User: Which surface of integration host factor subunit beta does this 66-residue minibinder cover?

Target: MTKSELVELIASKQTQLSVKDVELAVKSIIEHMSQSLADGQRIEIRGFGSFSLHHRAARTGRNPKTGDAVQLPAKFVPHFKPGKELREQVNDSMKKGF

Starting binder: GSSEEVIARVLEGFREAYRVVDRALRKAGDSAPERRRRLKEFFEEVYKGLGMPLSPEQADAFMDLL

This is the structural model for those sequences.
Amino acid sequence: MTKSELVELIASKQTQLSVKDVELAVKSIIEHMSQSLADGQRIEIRGFGSFSLHHRAARTGRNPKTGDAVQLPAKFVPHFKPGKELREQVNDSMKKGF
Amino acid sequence: GSSEEVIARVLEGFREAYRVVDRALRKAGDSAPERRRRLKEFFEEVYKGLGMPLSPEQADAFMDLL
Repeated sequence: MTKSELVELIASKQTQLSVKDVELAVKSIIEHMSQSLADGQRIEIRGFGSFSLHHRAARTGRNPKTGDAVQLPAKFVPHFKPGKELREQVNDSMKKGF
Repeated sequence: GSSEEVIARVLEGFREAYRVVDRALRKAGDSAPERRRRLKEFFEEVYKGLGMPLSPEQADAFMDLL
């Protein structure tokens, strides 16, 4: 699925959003991914990477000043894994970008 | 270090997208609960289009990070 196809699909489902606003939002996601991947990271799916949430189980921690037990709730933490194809493009760019 | 920077930059892209969509929904007159629902649906469709559909729990957790 291309960026343009994604923008049109979202705009068709959320008619209160203009195509322009959807495009701006999708563009921001892609540009920040692309900018971040200049450091050797990659996006695999049609110019996008995979972005997932990893579950961290609830656990007991310690207050480092008092040593008291502290309950830490379960939460999801973000994990981004860039795609293989973009990784190769970023590596080529790094060779040229001195 | 650098993987944390990559994650932060990717998250900033999603947070900027959140602000753009939320601003548009406010202009359309959506209430706060309606905006949360429509923002969640927006990101669900983005993830689906990326080939990585979120479970309902994952979508809620993602919204809480933004």

Model: Its three helices and a connecting loop cover a largely hydrophobic surface with polar edges, running from the target's N-terminal helices onto its beta strands. All structures and changes in binding described here come from computation, not experiment. Each step compares one swap in the binder with the incumbent, the best design so far.

User: What does I7Y do? In helix 1, the binder's Ile7 only grazes the target's Phe80.

Model: Predicted binding is essentially unchanged, so the starting design stays. Tyrosine lies against the target's Glu44 and Ile45, and binder Phe42 picks up target Val26, but these added contacts bring no clear benefit.

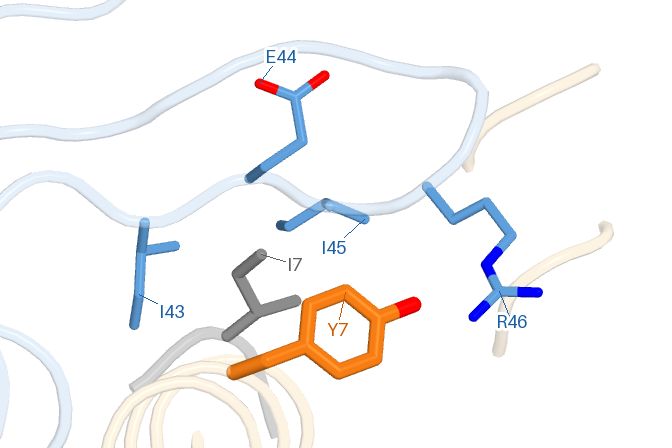
I7Y near target Ile43, Glu44 and Ile45, with the old binder laid onto the new pose, the old side chain gray, the new one orange and target residues blue. Throughout, dashed lines are the polar contacts of just the one model drawn; only those that persist from model to model count as bonds in the text.

User: And V46R? Val46, in binder helix 2, rests on the target's Ile29.

Model: The predicted effect is strongly negative, and valine stays. The variant cannot be placed reliably on the target, so its contacts are unknown. Probably a long, charged side chain cannot fit, or remain hydrated, in this hydrophobic patch.

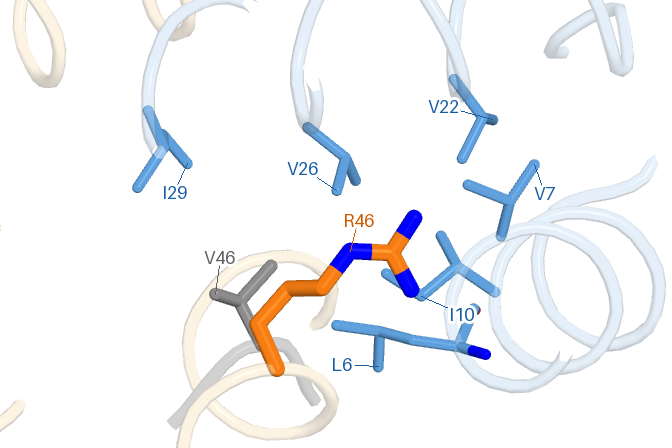
V46R laid onto the earlier design's pose, among target Leu6, Ile10, Val26 and Ile29.

User: What about I7A, replacing the isoleucine that brushes target Phe80?

Model: Predicted binding is improved, making this the incumbent. Alanine lightly touches the target's Ile43 and Glu44, while binder Met52 gains target Pro78. The binder may settle differently without the branched isoleucine, though alanine's own contacts do not explain the gain.

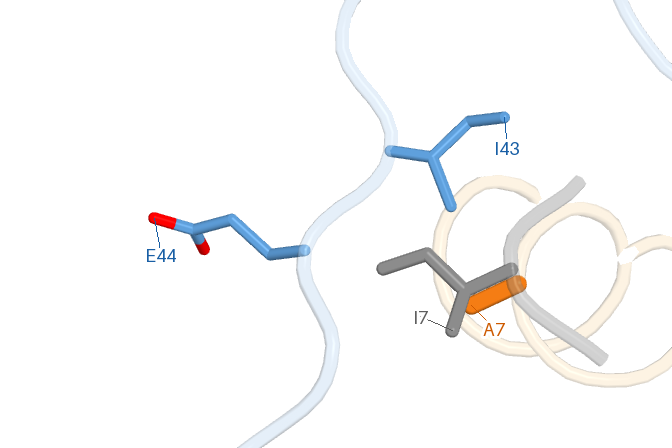
I7A beside target Ile43 and Glu44, with the old binder laid onto the new pose.

User: Suppose that alanine, just reaching target Ile43 and Glu44, becomes glutamine in A7Q.

Model: The two are about level by the score, and Ala7 is kept. Glutamine meets the target's Glu44 and Ile45. Binder Leu11 and Glu16 gain packing against target Ile45 and Ser28 respectively, but binder Met52 loses target Pro78, so the changes may cancel.

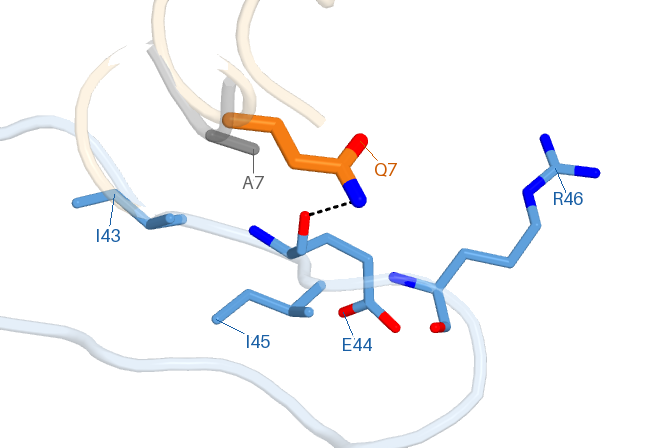
A7Q alongside target Ile43, Glu44, Ile45 and Arg46.

User: Glu16 in binder helix 1 hydrogen-bonds to the target's Ser28. How does E16A fare?

Model: The predicted effect is neutral, so glutamate remains. Alanine hardly reaches Ser28, and binder Gly13 loses its backbone hydrogen bond to that serine, while binder Leu11 gains target Ile45. These hydrogen bonds may be worth little because water can replace them.

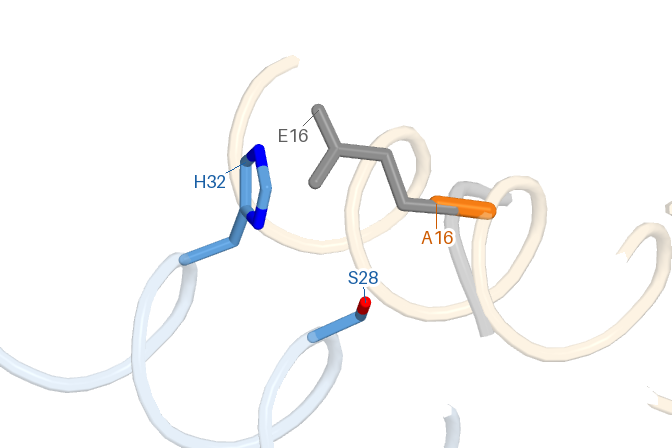
E16A next to target Ser28 and His32.

User: What happens with V6A? This helix 1 valine sits against the target's Ser36 and Ile43.

Model: It is expected to help, and the incumbent becomes V6A/I7A. Alanine keeps the Ile43 contact and forms a backbone hydrogen bond to Ser36, although binder Val10 loses target Met33. A shorter side chain plausibly lets the helix backbone approach the serine.

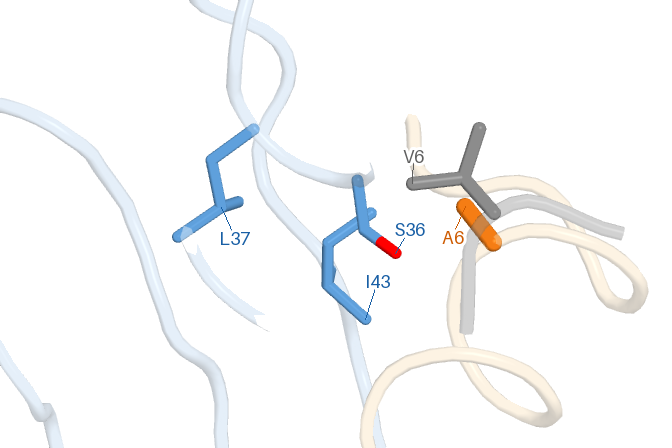
V6A with target Ser36, Leu37 and Ile43.

User: In binder helix 3, Gln58 leans on the target's Leu86. What does Q58W give?

Model: Predicted binding is reduced, and glutamine stays. Tryptophan contacts the target's Pro82 instead. Its bulky, rigid ring may be unable to occupy the place that the flexible glutamine finds beside Leu86.

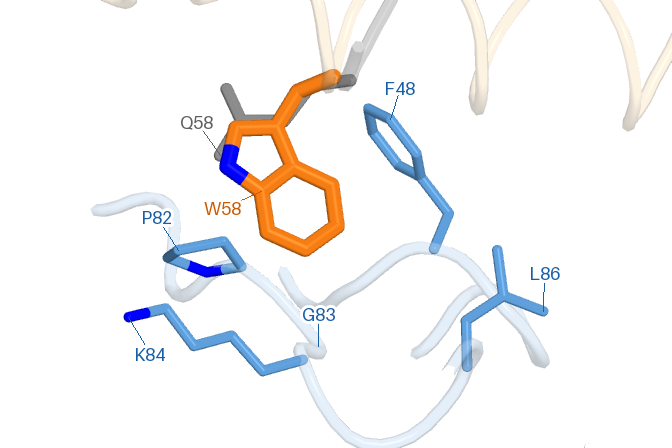
Q58W near target Phe48, Pro82 and Leu86.

User: And A28I, where the helix 1 alanine touches the target's Gln16?

Model: That variant is inferior by the score and is set aside. Isoleucine touches the same glutamine, so the contacts offer no explanation. One possibility is that a beta-branched residue suits the helix less well and earns little against a polar partner.

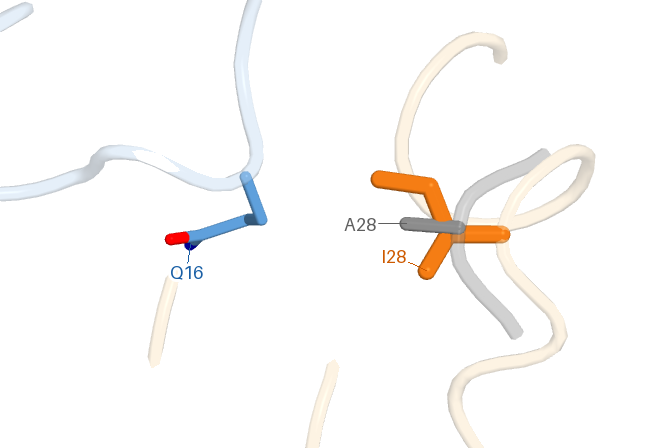
A28I beside target Gln16.

User: The binder's loop residue Met52 contacts target Phe51, Pro78, His79 and Phe80. What comes of M52K?

Model: The swap is expected to hurt, so methionine is retained. Lysine keeps only Phe80, which binder Tyr47 now also touches. Although similar in length to methionine, lysine has a charged tip that probably prefers water to this mostly nonpolar site.

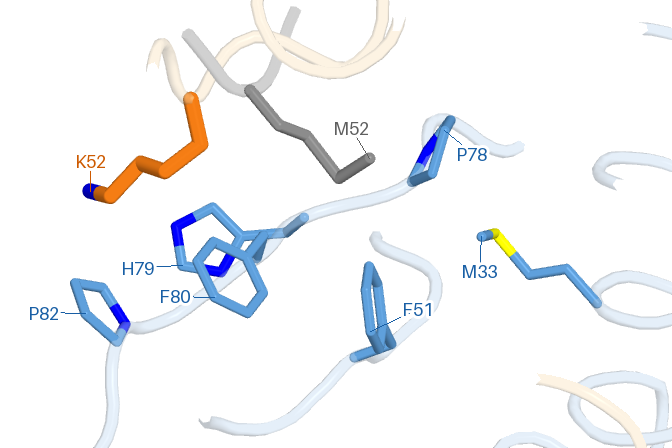
M52K among target Phe51, Pro78, His79 and Phe80.

User: How about Y47N? Tyr47 of binder helix 2 lies against the target's Phe51.

Model: Its predicted effect is negative, leaving the incumbent in place. Asparagine makes no lasting target contact. Elsewhere, binder Ala6, Val10 and Leu50 gain packing with target Ser36, Met33 and Ile30 respectively, and binder Lys48 is no longer near the like charge of target Lys13. Apparently none of this repays the lost aromatic contact.

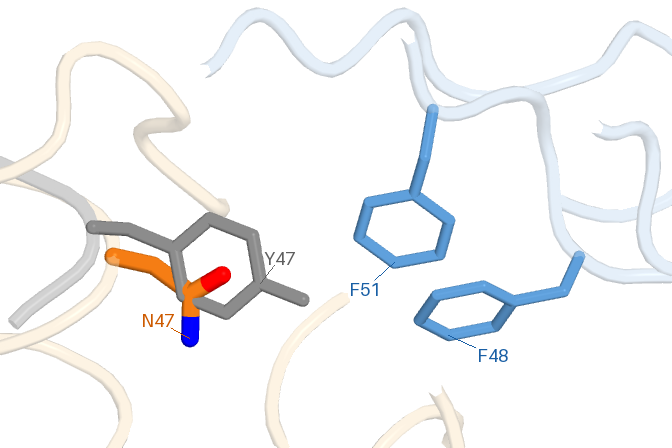
Y47N with target Phe48 and Phe51.

User: Leu25 in binder helix 1 meets the target's Leu17. What does L25Y change?

Model: Predicted binding stays about the same, and leucine is kept. Tyrosine contacts the target's Gln16 and Leu17 and hydrogen-bonds to its Gln14. However, binder Val20 loses target Ala25 and binder Phe42 loses target Val26, which may offset the local gain.

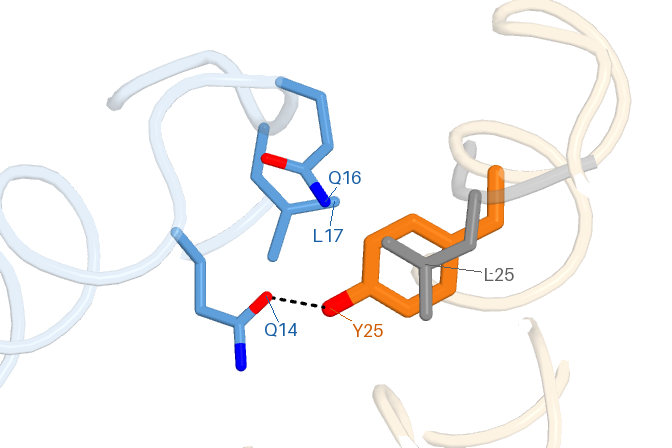
L25Y beside target Gln14, Gln16 and Leu17.

User: What if M52Y replaces the loop methionine lying among target Phe51, Pro78, His79 and Phe80?

Model: By the score it is inferior, so Met52 remains. Tyrosine holds on to His79 and Phe80 and hydrogen-bonds to the latter's backbone, but gives up Phe51 and Pro78. Binder Leu54 also loses target Phe80. A flat ring probably cannot follow this surface as a flexible methionine does.

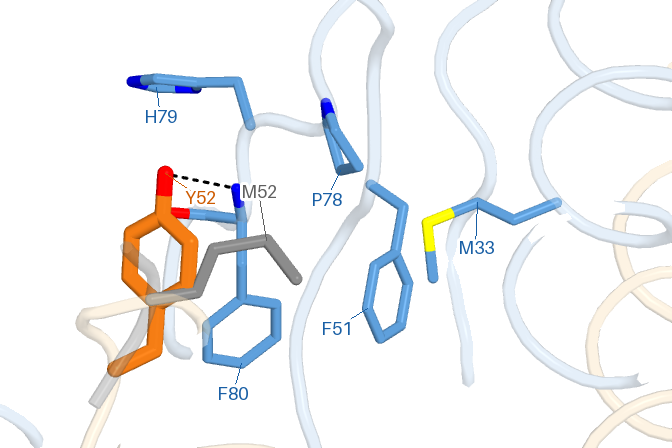
M52Y near target Phe51, Pro78, His79 and Phe80.

User: Asp64 in binder helix 3 has no consistent partner on the target. What about D64W?

Model: It is expected to make little difference and is not adopted. Tryptophan finds no stable partner either, although binder Leu50 gains target Ile30. The position seems to lie outside the interface, where a large ring has nothing to bury against.

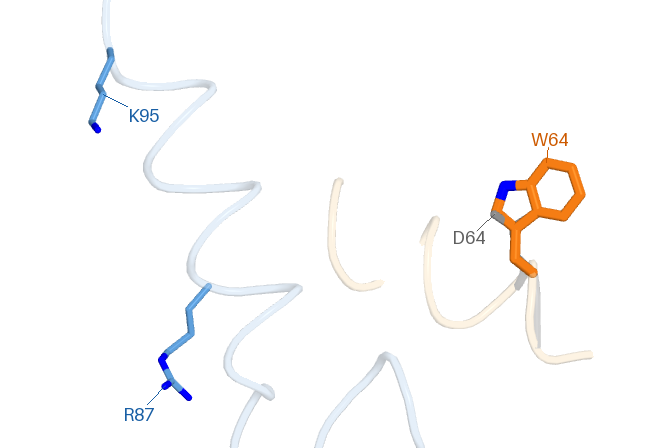
D64W with target Arg87 and Lys95.

User: And S2N? Ser2, at the beginning of binder helix 1, also lacks a regular target contact.

Model: There is no appreciable change in predicted binding, so serine stays. Asparagine just skims the target's Gln41, and such a glancing polar contact is presumably too slight to matter.

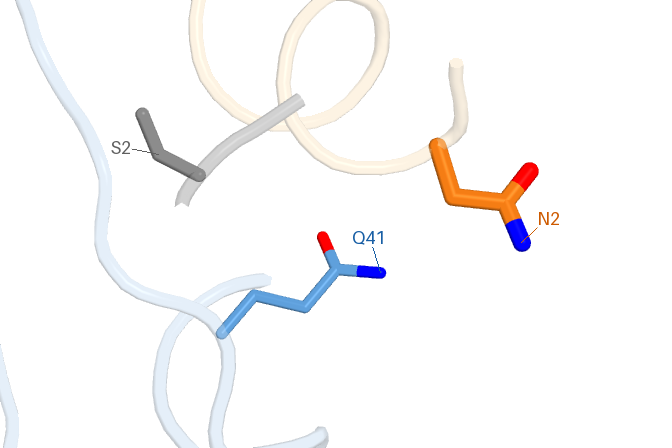
S2N near target Gln41, with the old binder laid onto the new pose.

User: Phe43 in binder helix 2 presses against the target's Ile29. How does F43I compare?

Model: It reduces predicted binding, and phenylalanine is retained. Isoleucine has no persistent target contact, and binder Ala6, Phe14 and Met52 lose target Ile43, Phe51 and His79 respectively. In exchange, binder Ser3 hydrogen-bonds to the backbone of target Arg42, and binder Val10 regains target Met33. The ring likely both reaches the target and supports the surrounding packing.

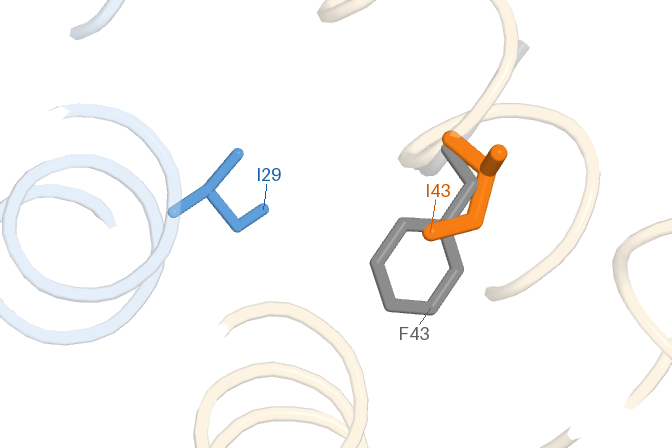
F43I beside target Ile29.

User: What does M52V do to the loop, where methionine spans target Phe51, Pro78, His79 and Phe80?

Model: The predicted effect is negative, and the incumbent stands. Valine reaches only Phe80. It is hydrophobic but probably too short. Together with lysine and tyrosine, it suggests that this site favors length, flexibility and nonpolar character in one side chain.

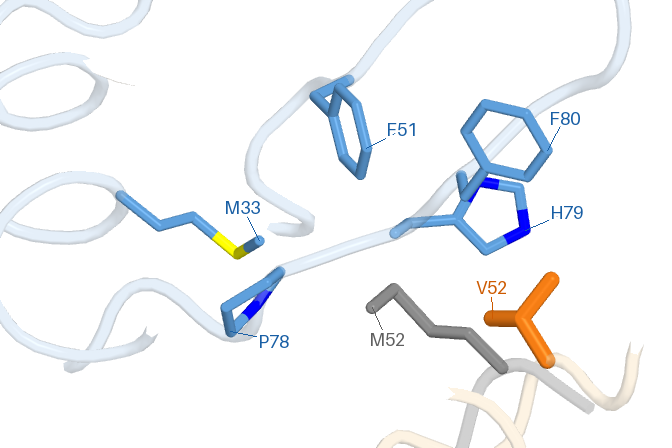
M52V amid target Phe51, Pro78, His79 and Phe80.

User: Y47F removes the hydroxyl from the helix 2 tyrosine resting on target Phe51. What follows?

Model: Predicted binding is practically unchanged, so Tyr47 carries on. Phenylalanine preserves the Phe51 contact, though binder Phe14 loses target Met33. Set beside the asparagine result, this suggests that the ring matters and the hydroxyl is dispensable.

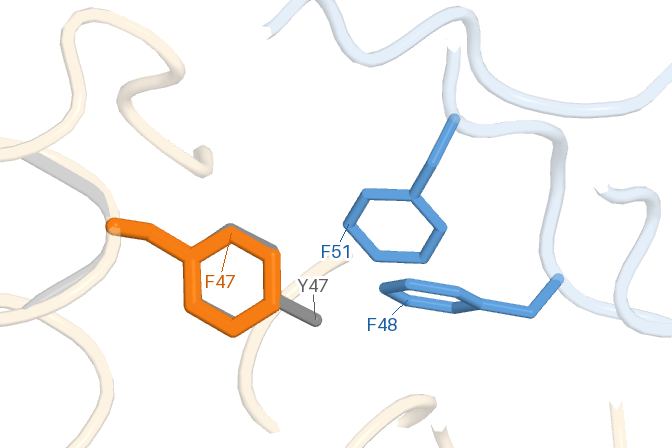
Y47F next to target Phe48 and Phe51.

User: In the incumbent, Val10 of helix 1 touches the target's Ile43. What about V10F?

Model: This variant is superior by the score and becomes the incumbent. Phenylalanine keeps Ile43 and adds the target's Met33, Ser36 and Phe51. Binder Ala6, Phe14 and Val20 lose target Ile43, Phe51 and Ala25 respectively. The ring probably outweighs those losses by filling a hydrophobic space between the target's helix and strands.

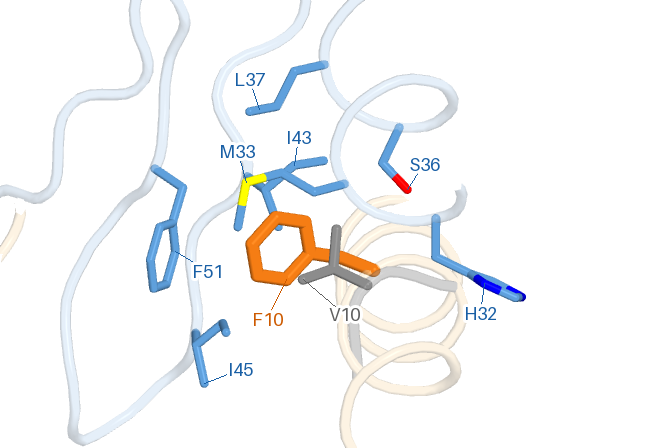
V10F among target Met33, Ser36, Ile43 and Phe51.

User: Which design comes out best overall?

Model: It is V6A/I7A/V10F, whose predicted binding is greatly improved over the start.

Final binder: GSSEEAAARFLEGFREAYRVVDRALRKAGDSAPERRRRLKEFFEEVYKGLGMPLSPEQADAFMDLL

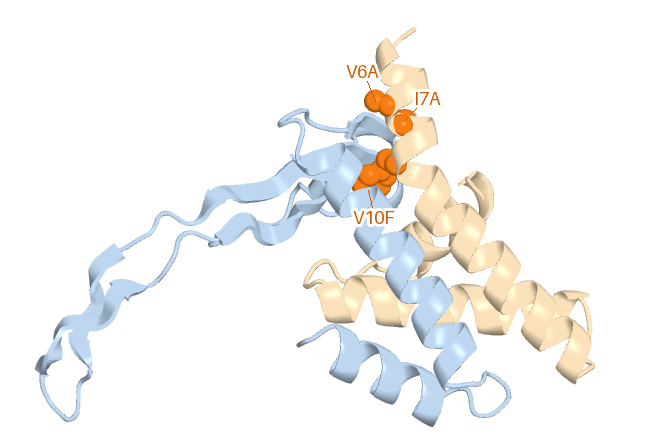
The final complex, with the target pale blue, the binder pale orange and the side chains changed by V6A/I7A/V10F as orange spheres.

User: So what does this target want from a binder?

Model: The predictions favor a well-fitted hydrophobic face. On the binder, that means phenylalanine at position 10 between target Met33, Ile43 and Phe51, Phe43 and a compact, nonpolar Val46 against target Ile29, and an aromatic ring at 47 against target Phe51. In the loop, methionine at 52 does better than the charged, aromatic and shorter alternatives tried. Binder Phe14 and Phe42 also cover target Ile29 in the model, and binder Leu54, Phe62 and Leu65 gather around target Phe48, though no swap tests them.

Around that face, the predictions favor alanine at binder positions 6 and 28, alanine or glutamine at 7, and glutamine over tryptophan at 58. The swaps at 2, 16, 25 and 64 make little difference. The things to avoid are charge in the hydrophobic patches, loss of the rings at 43 and 47, and extra bulk at 28 or 58. An added hydrogen bond is not in itself expected to help, since it can come at the cost of nonpolar packing.